Engineer: An arginine stands out among the mostly small side chains on one helix of this site. The target is an RpiB/LacA/LacB family sugar-phosphate isomerase from Myxococcota.

Target sequence: MHYLTSARAVCERVQGAADAVGVLCCGTGMGMSIAANKFRGIYAARCVSAEDAEMARIINNANVLCLAASAGLAVNAQIIDAFMRTPFEGRKIEQLEHLCDFELEARPAPLSDVRVPAVDDVLPKTA

Starting minibinder: GKRVYVEVDDDEEAVVEAKPLFKRSGGSMALFIYQDKDGIYEVIVFNPEDPDDYRIFRFKSDEKLRRFLKRLFQ

Co-folded model of the target and the binder:
Amino acid sequence: MHYLTSARAVCERVQGAADAVGVLCCGTGMGMSIAANKFRGIYAARCVSAEDAEMARIINNANVLCLAASAGLAVNAQIIDAFMRTPFEGRKIEQLEHLCDFELEARPAPLSDVRVPAVDDVLPKTA
Amino acid sequence: GKRVYVEVDDDEEAVVEAKPLFKRSGGSMALFIYQDKDGIYEVIVFNPEDPDDYRIFRFKSDEKLRRFLKRLFQ
């Protein structure tokens, strides 16, 4: 079994409950956050600070918290505490209410079909 | 594994039951947290690599839930 199957189990339960929260943690938290955001109605936020967690709740109404295990146990405990204590405020709801409209019908794109090349010297050289 | 229900007012006992799931996963974690209509928190702690291997805990207060979550990371 892969960690993505437990991410699915959590996200499907959050989809079924209007006021539930999920917490997912893996090495960097990146894979968990990408996977969680594939689920409709899931607003997953990868957080590496208490401030990240507060803003994800206040502005974005995040219902799934994604953590990097590499951030360390004490830091992640503080992030979870901030996430659980902070209510959604709704101050930007006019702009974000219809974020779900981005869930357009599209053909599935397997991960390996995405081809982003690595490039050298992405920063411009100074004259 | 099968669903395991642990009725707790004791966040310390809940940590003892939940921590082995994290040891097997190298620090990965998967949790579901819900507060029911009676104000009781239900927490499902999954083995991140096996969603059929989980524990269910119930806490009657915010304070016990927060202590449980903090201690899981200690």

How do they meet?

Analyst: Every structure and outcome here is a computed prediction, with no binding measured in the lab. The binder's first strand pairs with a target strand through backbone hydrogen bonds to Val21, Val23 and Cys25. Binder Phe32 and Phe46 lie against that arginine, Arg13, while the binder's second helix covers target Ile80 and Asp81.

Engineer: With that as the baseline, take Ala30 to Gly, Ile33 to Leu and Gln74 to Met. Ala30 grazes target Val10, Ile33 pairs with target Val21 and touches Met84, and Gln74 brushes target Leu73.

Analyst: This variant is a much poorer predicted binder, with no reliable placement on the target. Glycine and leucine favor strands less than the best strand formers do, which may weaken the pairing.

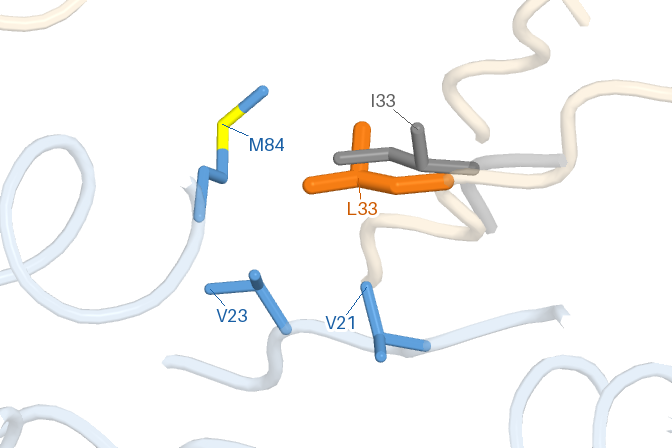
Ile33 to Leu near target Val21, Val23 and Met84, with the old side chain gray, the new one orange and target residues blue. Throughout, dashed lines are the polar contacts of just the one model drawn; only those that persist from model to model count as bonds in the text.

Engineer: What about Phe46 to Gln with Phe73 to Val? Phe46 covers target Ala9, Val10 and Arg13; Phe73 covers target Leu73, Asn76, Ala77 and Ile80.

Analyst: Together they are predicted to diminish binding sharply. The docking becomes uncertain, plausibly because two broad nonpolar contacts disappear at once.

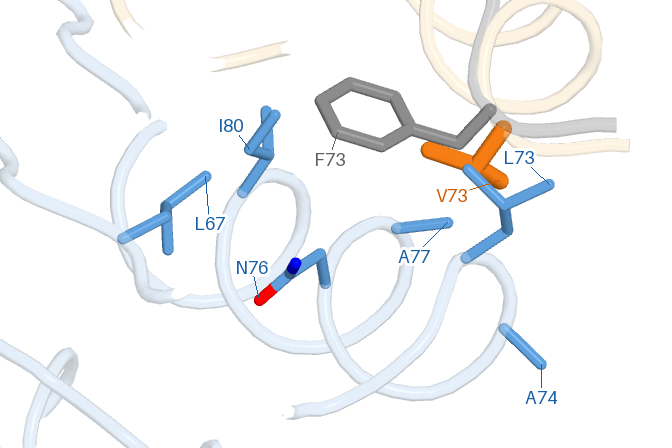
Phe73 to Val, overlaid on the earlier design's pose, near target Leu73, Ala77 and Ile80.

Engineer: Consider Met29 to Ile, Leu65 to Val and Arg66 to Lys. Met29 pairs with target Cys25, Leu65 skims target Met84, and Arg66 forms a salt bridge with target Asp81.

Analyst: That gives a poorer predicted binder. Ile29 keeps the pairing, but Lys66 finds no stable partner. The lost salt bridge is a likely cost, so positive charge alone may not suffice.

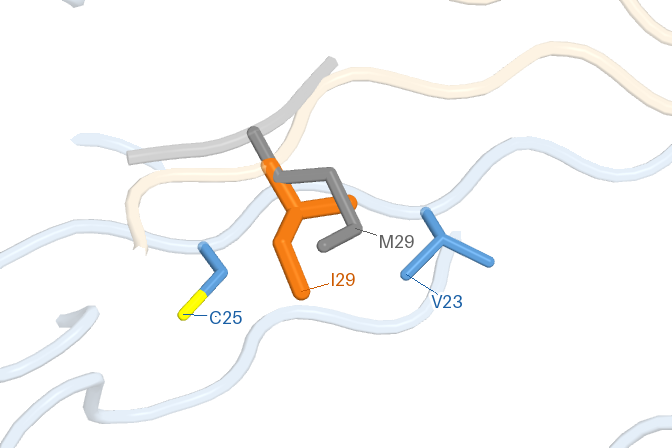
Met29 to Ile beside target Val23 and Cys25.

Engineer: Suppose the rings against the target's helices become aliphatic: Phe46 to Val and Phe73 to Leu.

Analyst: Predicted binding diminishes, and no dependable complex emerges. Hydrophobicity alone seems insufficient; at least one site may need a ring's breadth.

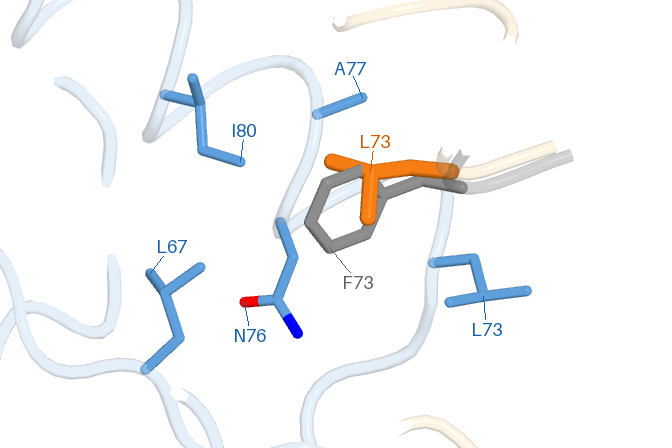
Phe73 to Leu near target Leu73, Ala77 and Ile80.

Engineer: And Ala30 to Met, Phe46 to Trp and Asp50 to Thr? Ala30 and Asp50 graze target Ser6, and Phe46 rests on the same helix.

Analyst: The variant is a poorer predicted binder whose position is unresolved. Two enlarged side chains could crowd that helix.

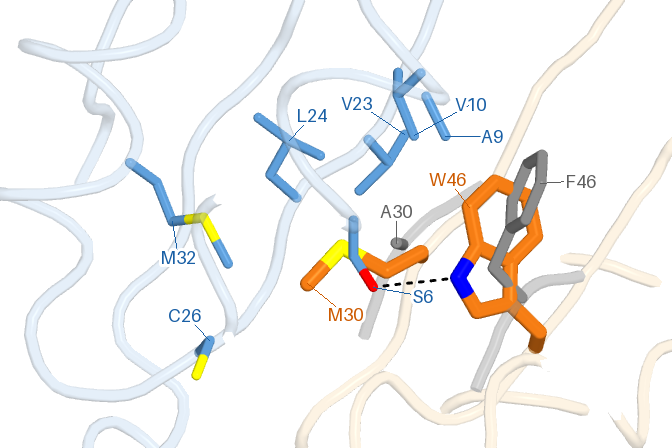
Ala30 to Met and Phe46 to Trp near target Ser6, Ala9 and Val10.

Engineer: Next come Met29 to Val, Ala30 to Gln and Phe73 to Tyr. The first two sit by target Cys25 and Leu24, the third on target Ile80.

Analyst: These are predicted to diminish binding greatly, leaving no trustworthy pose. Polar groups entering largely nonpolar surroundings may be responsible.

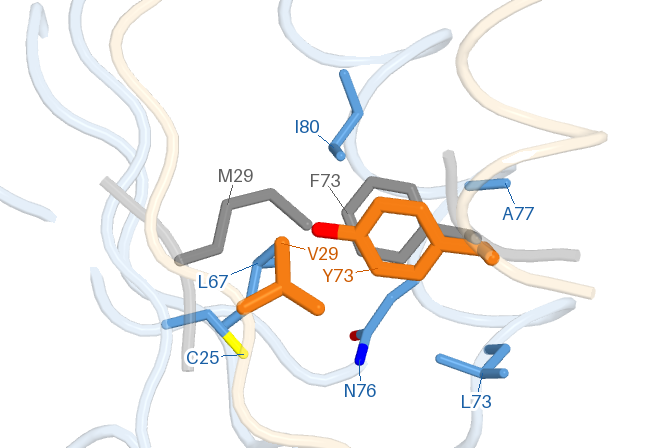
Phe73 to Tyr and Met29 to Val near target Cys25, Leu67 and Ile80.

Engineer: How about Phe46 to Asp, Pro51 to Ser and Arg66 to Asn? They currently touch target Arg13, Thr5 and Asp81, respectively.

Analyst: A far poorer predicted binder results, without a settled orientation. Aspartate might seem to suit Arg13, but it gives up nonpolar surface, and asparagine cannot form the salt bridge.

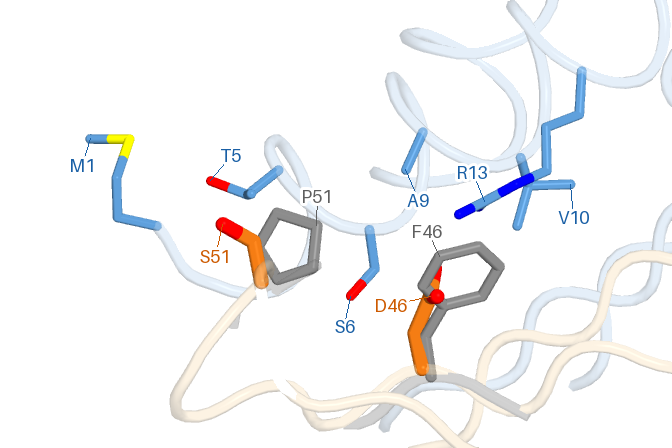
Phe46 to Asp and Pro51 to Ser near target Thr5, Val10 and Arg13.

Engineer: Take Leu31 to Ile and Pro51 to Val. Leu31 pairs with and leans on target Val23; Pro51, in a loop, touches target Thr5.

Analyst: The pair is predicted to boost binding and becomes the baseline. Ile31 keeps the backbone bond, while Val51 reaches target Thr5, Ser6 and Ala9, although binder Pro48 loses its bond to Ser6. Isoleucine's strand preference or valine's wider contact could explain the gain.

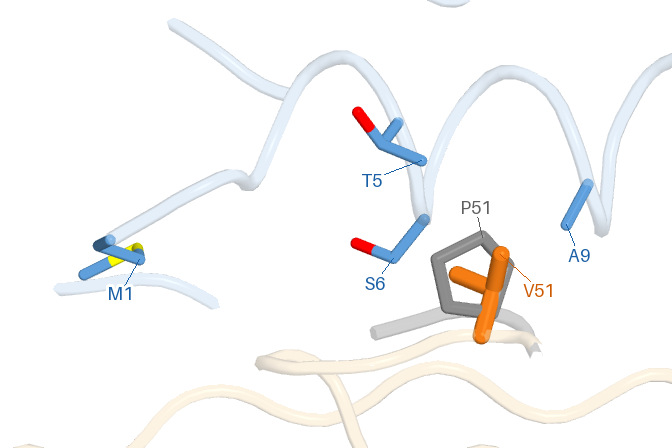
Pro51 to Val beside target Thr5, Ser6 and Ala9.

Engineer: From there, what of Ile31 to Phe, Ile44 to Lys and Glu49 to Asp? Ile31 pairs with target Val23, Ile44 now just grazes target Arg13, and Glu49 has no regular partner.

Analyst: This is a much poorer predicted binder, and its docking is unclear. The ring may crowd the strand junction, or lysine may repel Arg13.

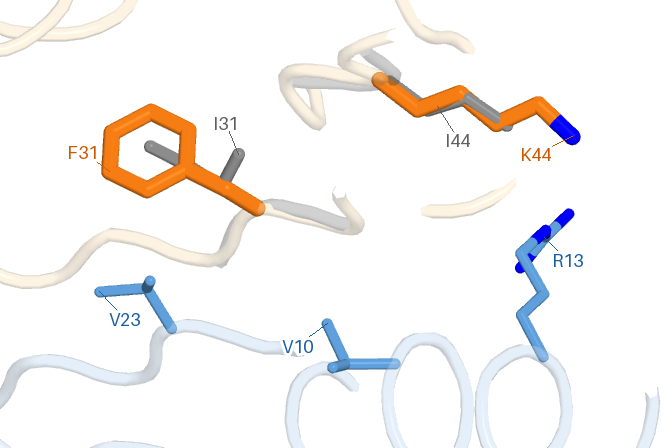
Ile31 to Phe and Ile44 to Lys near target Val10, Arg13 and Val23.

Engineer: Consider Ile31 to Leu, Tyr34 to Ile and Val51 to Tyr. Ile31 sits at target Val23, Tyr34 covers target Ala17 and Ala20, and Val51 meets target Thr5, Ser6 and Ala9.

Analyst: Predicted binding diminishes steeply. Leu31 regains side-chain contact with Val23, but Ile34 misses Ala17 and Tyr51 misses Ser6. Those gaps may contribute, though they seem small for such a drop.

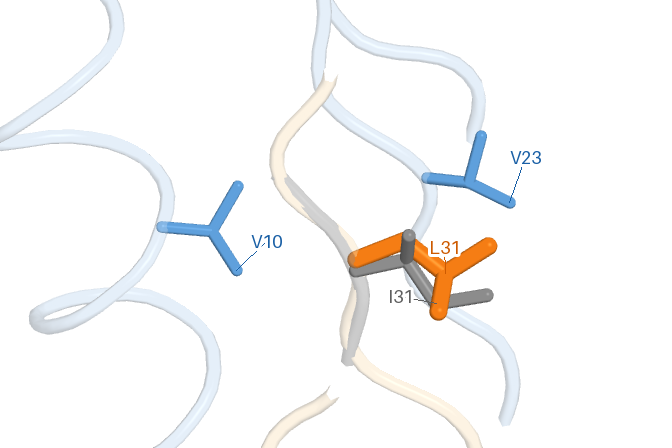
Ile31 to Leu beside target Val10 and Val23.

Engineer: What happens with Ala30 to Tyr, Phe32 to Glu and Phe46 to Ile? Ala30 is close to target Val10, Phe32 lies on target Arg13, Val14 and Ala20, and Phe46 shares Arg13.

Analyst: They make a far poorer predicted binder with no convincing placement. Arg13 loses both neighboring rings, and tyrosine probably overfills position 30.

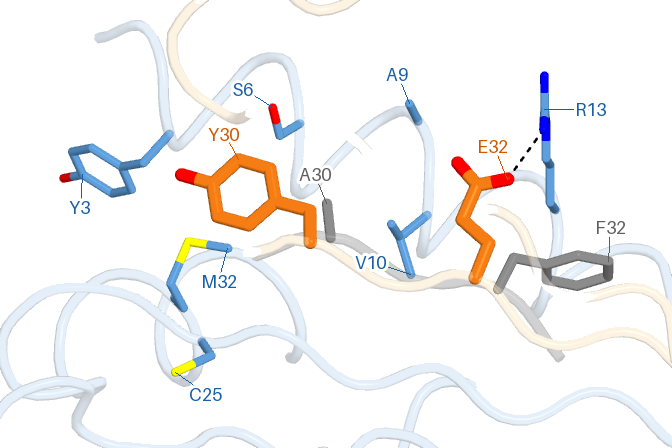
Ala30 to Tyr and Phe32 to Glu near target Ser6, Val10 and Arg13.

Engineer: And Gly26 to Ser, Ile31 to Val and Phe32 to Tyr? Gly26 skims target Ala69, Ile31 pairs with target Val23, and Phe32 covers target Arg13, Val14 and Ala20.

Analyst: Predicted binding is essentially unchanged, so the baseline stays. All three keep their contacts, and binder Glu49 adds a backbone bond to target His2. Retaining a branched residue at 31 and a ring at 32 appears tolerable.

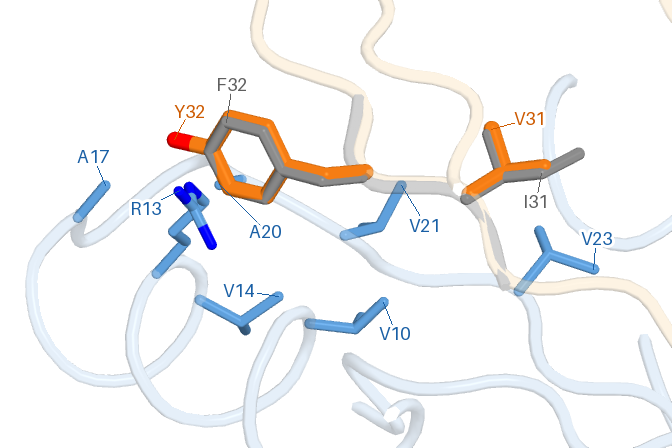
Phe32 to Tyr and Ile31 to Val near target Arg13, Val14 and Val23.

Engineer: Now Gly27 to Phe, Met29 to Lys and Phe46 to Tyr. Gly27 brushes target Cys25 and Ala69, Met29 pairs with and touches Cys25, and Phe46 covers target Ala9, Val10 and Arg13.

Analyst: The prediction stays about level, and the baseline holds. Phe27 meets target Cys26, Gly27 and Ala69, Lys29 keeps the pairing, and Tyr46 hydrogen-bonds to Arg13. Binder Phe73 loses three target neighbors, however, perhaps cancelling the gains.

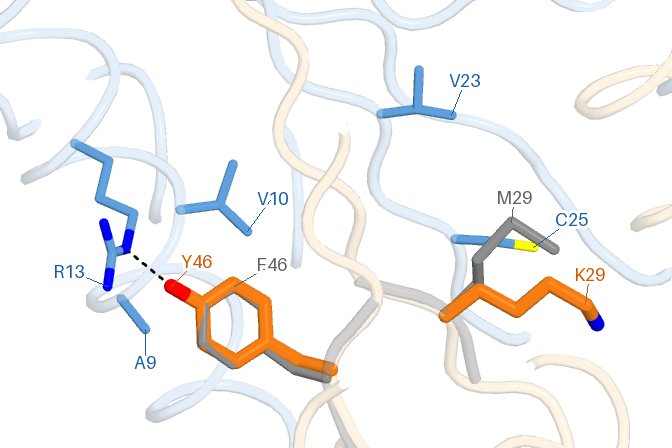
Phe46 to Tyr and Met29 to Lys near target Val10, Arg13 and Cys25.

Engineer: What about Ala30 to Met with Phe73 to Ile? Ala30 grazes target Ser6 and Val10; Phe73 spans target Leu73 to Ile80.

Analyst: That combination is predicted to diminish binding severely, and the pose is uncertain. Crowding at 30 and a missing ring at 73 are both plausible causes.

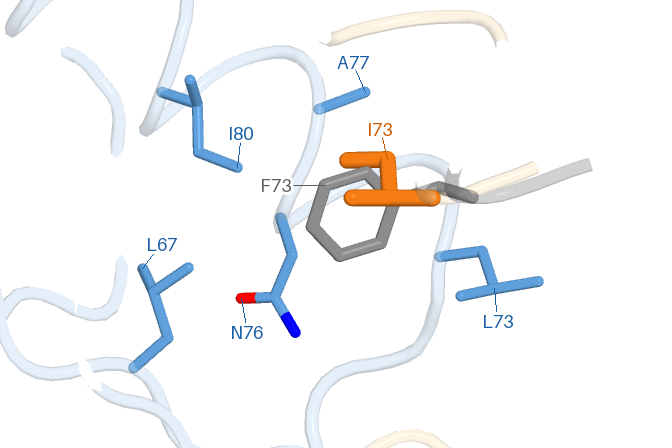
Phe73 to Ile near target Leu73, Ala77 and Ile80.

Engineer: Take Ser28 to Ile, Met29 to Lys and Lys70 to Met. Ser28 hardly reaches target Cys26, Met29 pairs with target Cys25, and Lys70 now only skims target Ala77.

Analyst: This variant is a better predicted binder and the new baseline. Ile28 settles against target Tyr3 and Cys26, Met70 lies on target Ala77 and Asp81, and Lys29 preserves the backbone bond. Binder Phe73 trades target Leu73 and Asn76 for Cys25. The added nonpolar packing probably helps, though no mutation is isolated.

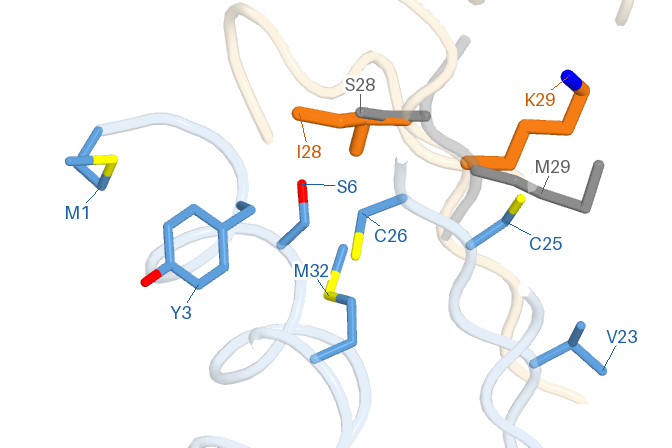
Met29 to Lys and Ser28 to Ile near target Tyr3, Cys25 and Cys26.

Engineer: Then Ile28 to Glu and Arg66 to Tyr? Ile28 touches target Tyr3 and Cys26, and Arg66 bridges to target Asp81.

Analyst: They are predicted to diminish binding. Glu28 hydrogen-bonds to target His2 but leaves Tyr3, and Tyr66 bonds to the backbone of target Met84 and touches Arg85. These apparently do not repay the lost packing and salt bridge.

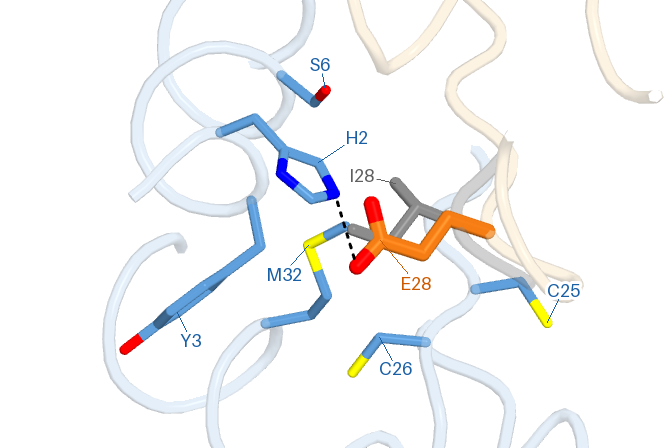
Ile28 to Glu near target His2, Tyr3 and Cys26.

Engineer: How do Lys29 to Leu and Val51 to Pro fare? Lys29 pairs with target Cys25; Val51 touches target Thr5 and Ala9.

Analyst: The result is a poorer predicted binder. Leu29 adds packing on Cys25 while binder Phe73 moves off it, and Pro51 reaches only Thr5. Losing Ala9 may matter, consistent with the earlier gain that included valine.

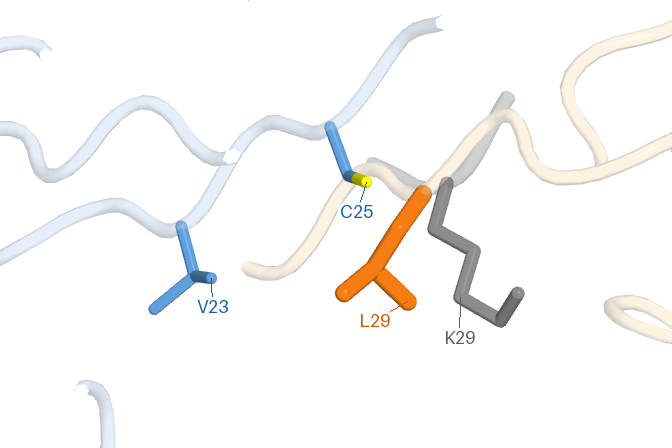
Lys29 to Leu beside target Val23 and Cys25.

Engineer: Consider Ile33 to Val, Ile44 to Thr and Glu49 to Lys. Ile33 contacts target Val21 and Met84, Ile44 grazes target Arg13, and Glu49 rests on target His2.

Analyst: These are predicted to boost binding, and the baseline takes all three. Val33 keeps Val21 but releases Met84, Thr44 has no lasting target contact, Lys49 stays on His2, and binder Arg66 gains target Arg85. The contacts do not clearly explain the improvement.

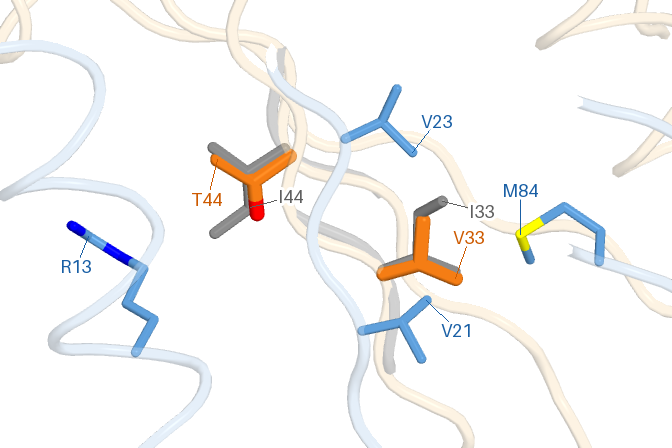
Ile33 to Val and Ile44 to Thr near target Arg13, Val21 and Met84.

Engineer: And Ala30 to Pro, Tyr34 to Arg and Tyr41 to Trp? Ala30 now touches target Ser6, Tyr34 covers target Ala17 and Ala20, and Tyr41 has no consistent partner.

Analyst: That is a poorer predicted binder. Pro30 keeps Ser6, Arg34 loses Ala17, and Trp41 merely brushes target Met84. Binder Lys29 loses its backbone bond to target Cys25, suggesting that proline distorts the strand.

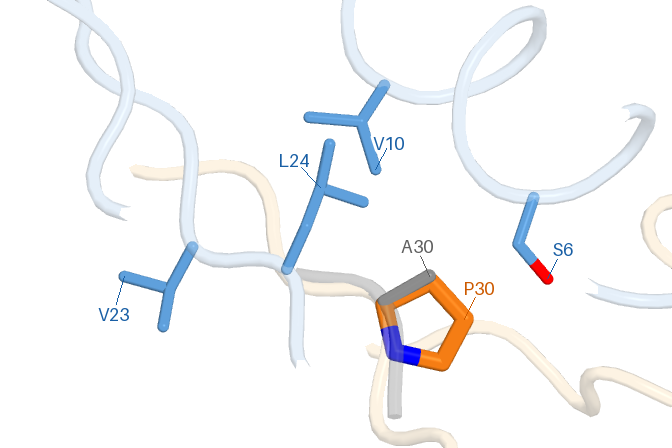
Ala30 to Pro near target Ser6, Val10, Val23 and Leu24.

Engineer: Which design comes out best?

Analyst: The baseline carrying Ile28, Lys29, Ile31, Val33, Thr44, Lys49, Val51 and Met70. It is a far better predicted binder than the start, with a confidently modelled interface.

Final sequence: GKRVYVEVDDDEEAVVEAKPLFKRSGGIKAIFVYQDKDGIYEVTVFNPKDVDDYRIFRFKSDEKLRRFLMRLFQ

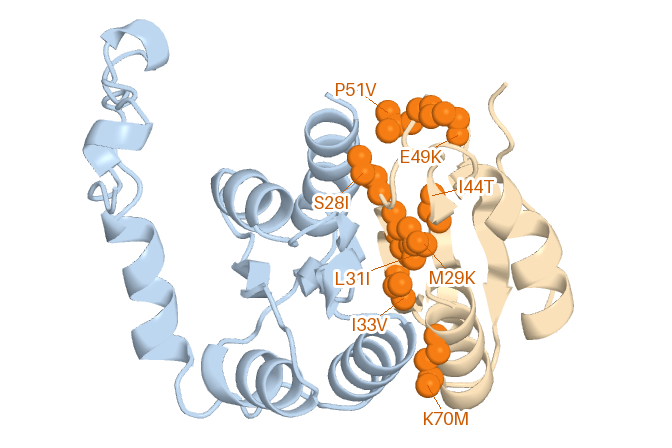
The final complex, with the target pale blue, the binder pale orange and side chains that differ from the start as orange spheres.

Engineer: So what does this target want?

Analyst: The predictions favor a strand whose positions 29, 31, 33 and 35 pair with target Cys25, Val23, Val21 and Asp19, with isoleucine or valine at 31 and 33 and alanine at 30. They favor phenylalanine, or possibly tyrosine, at 32 and 46 around target Arg13, and Tyr34 over target Ala17 and Ala20.

On the binder's helix, they favor Arg66 bridging to target Asp81, Leu69 on target Ile80 and Met84, Met70 on target Ala77, and Phe73 against target Val23, Cys25, Leu67 and Ile80. In the loops, nonpolar Ile28 and Val51 suit target Tyr3 and Ala9.

They disfavor bulk, glycine or proline at 30, nonaromatic residues at 32 and 46, and replacing Arg66 or Phe73. Since every variant combines mutations, each single-position preference remains an inference.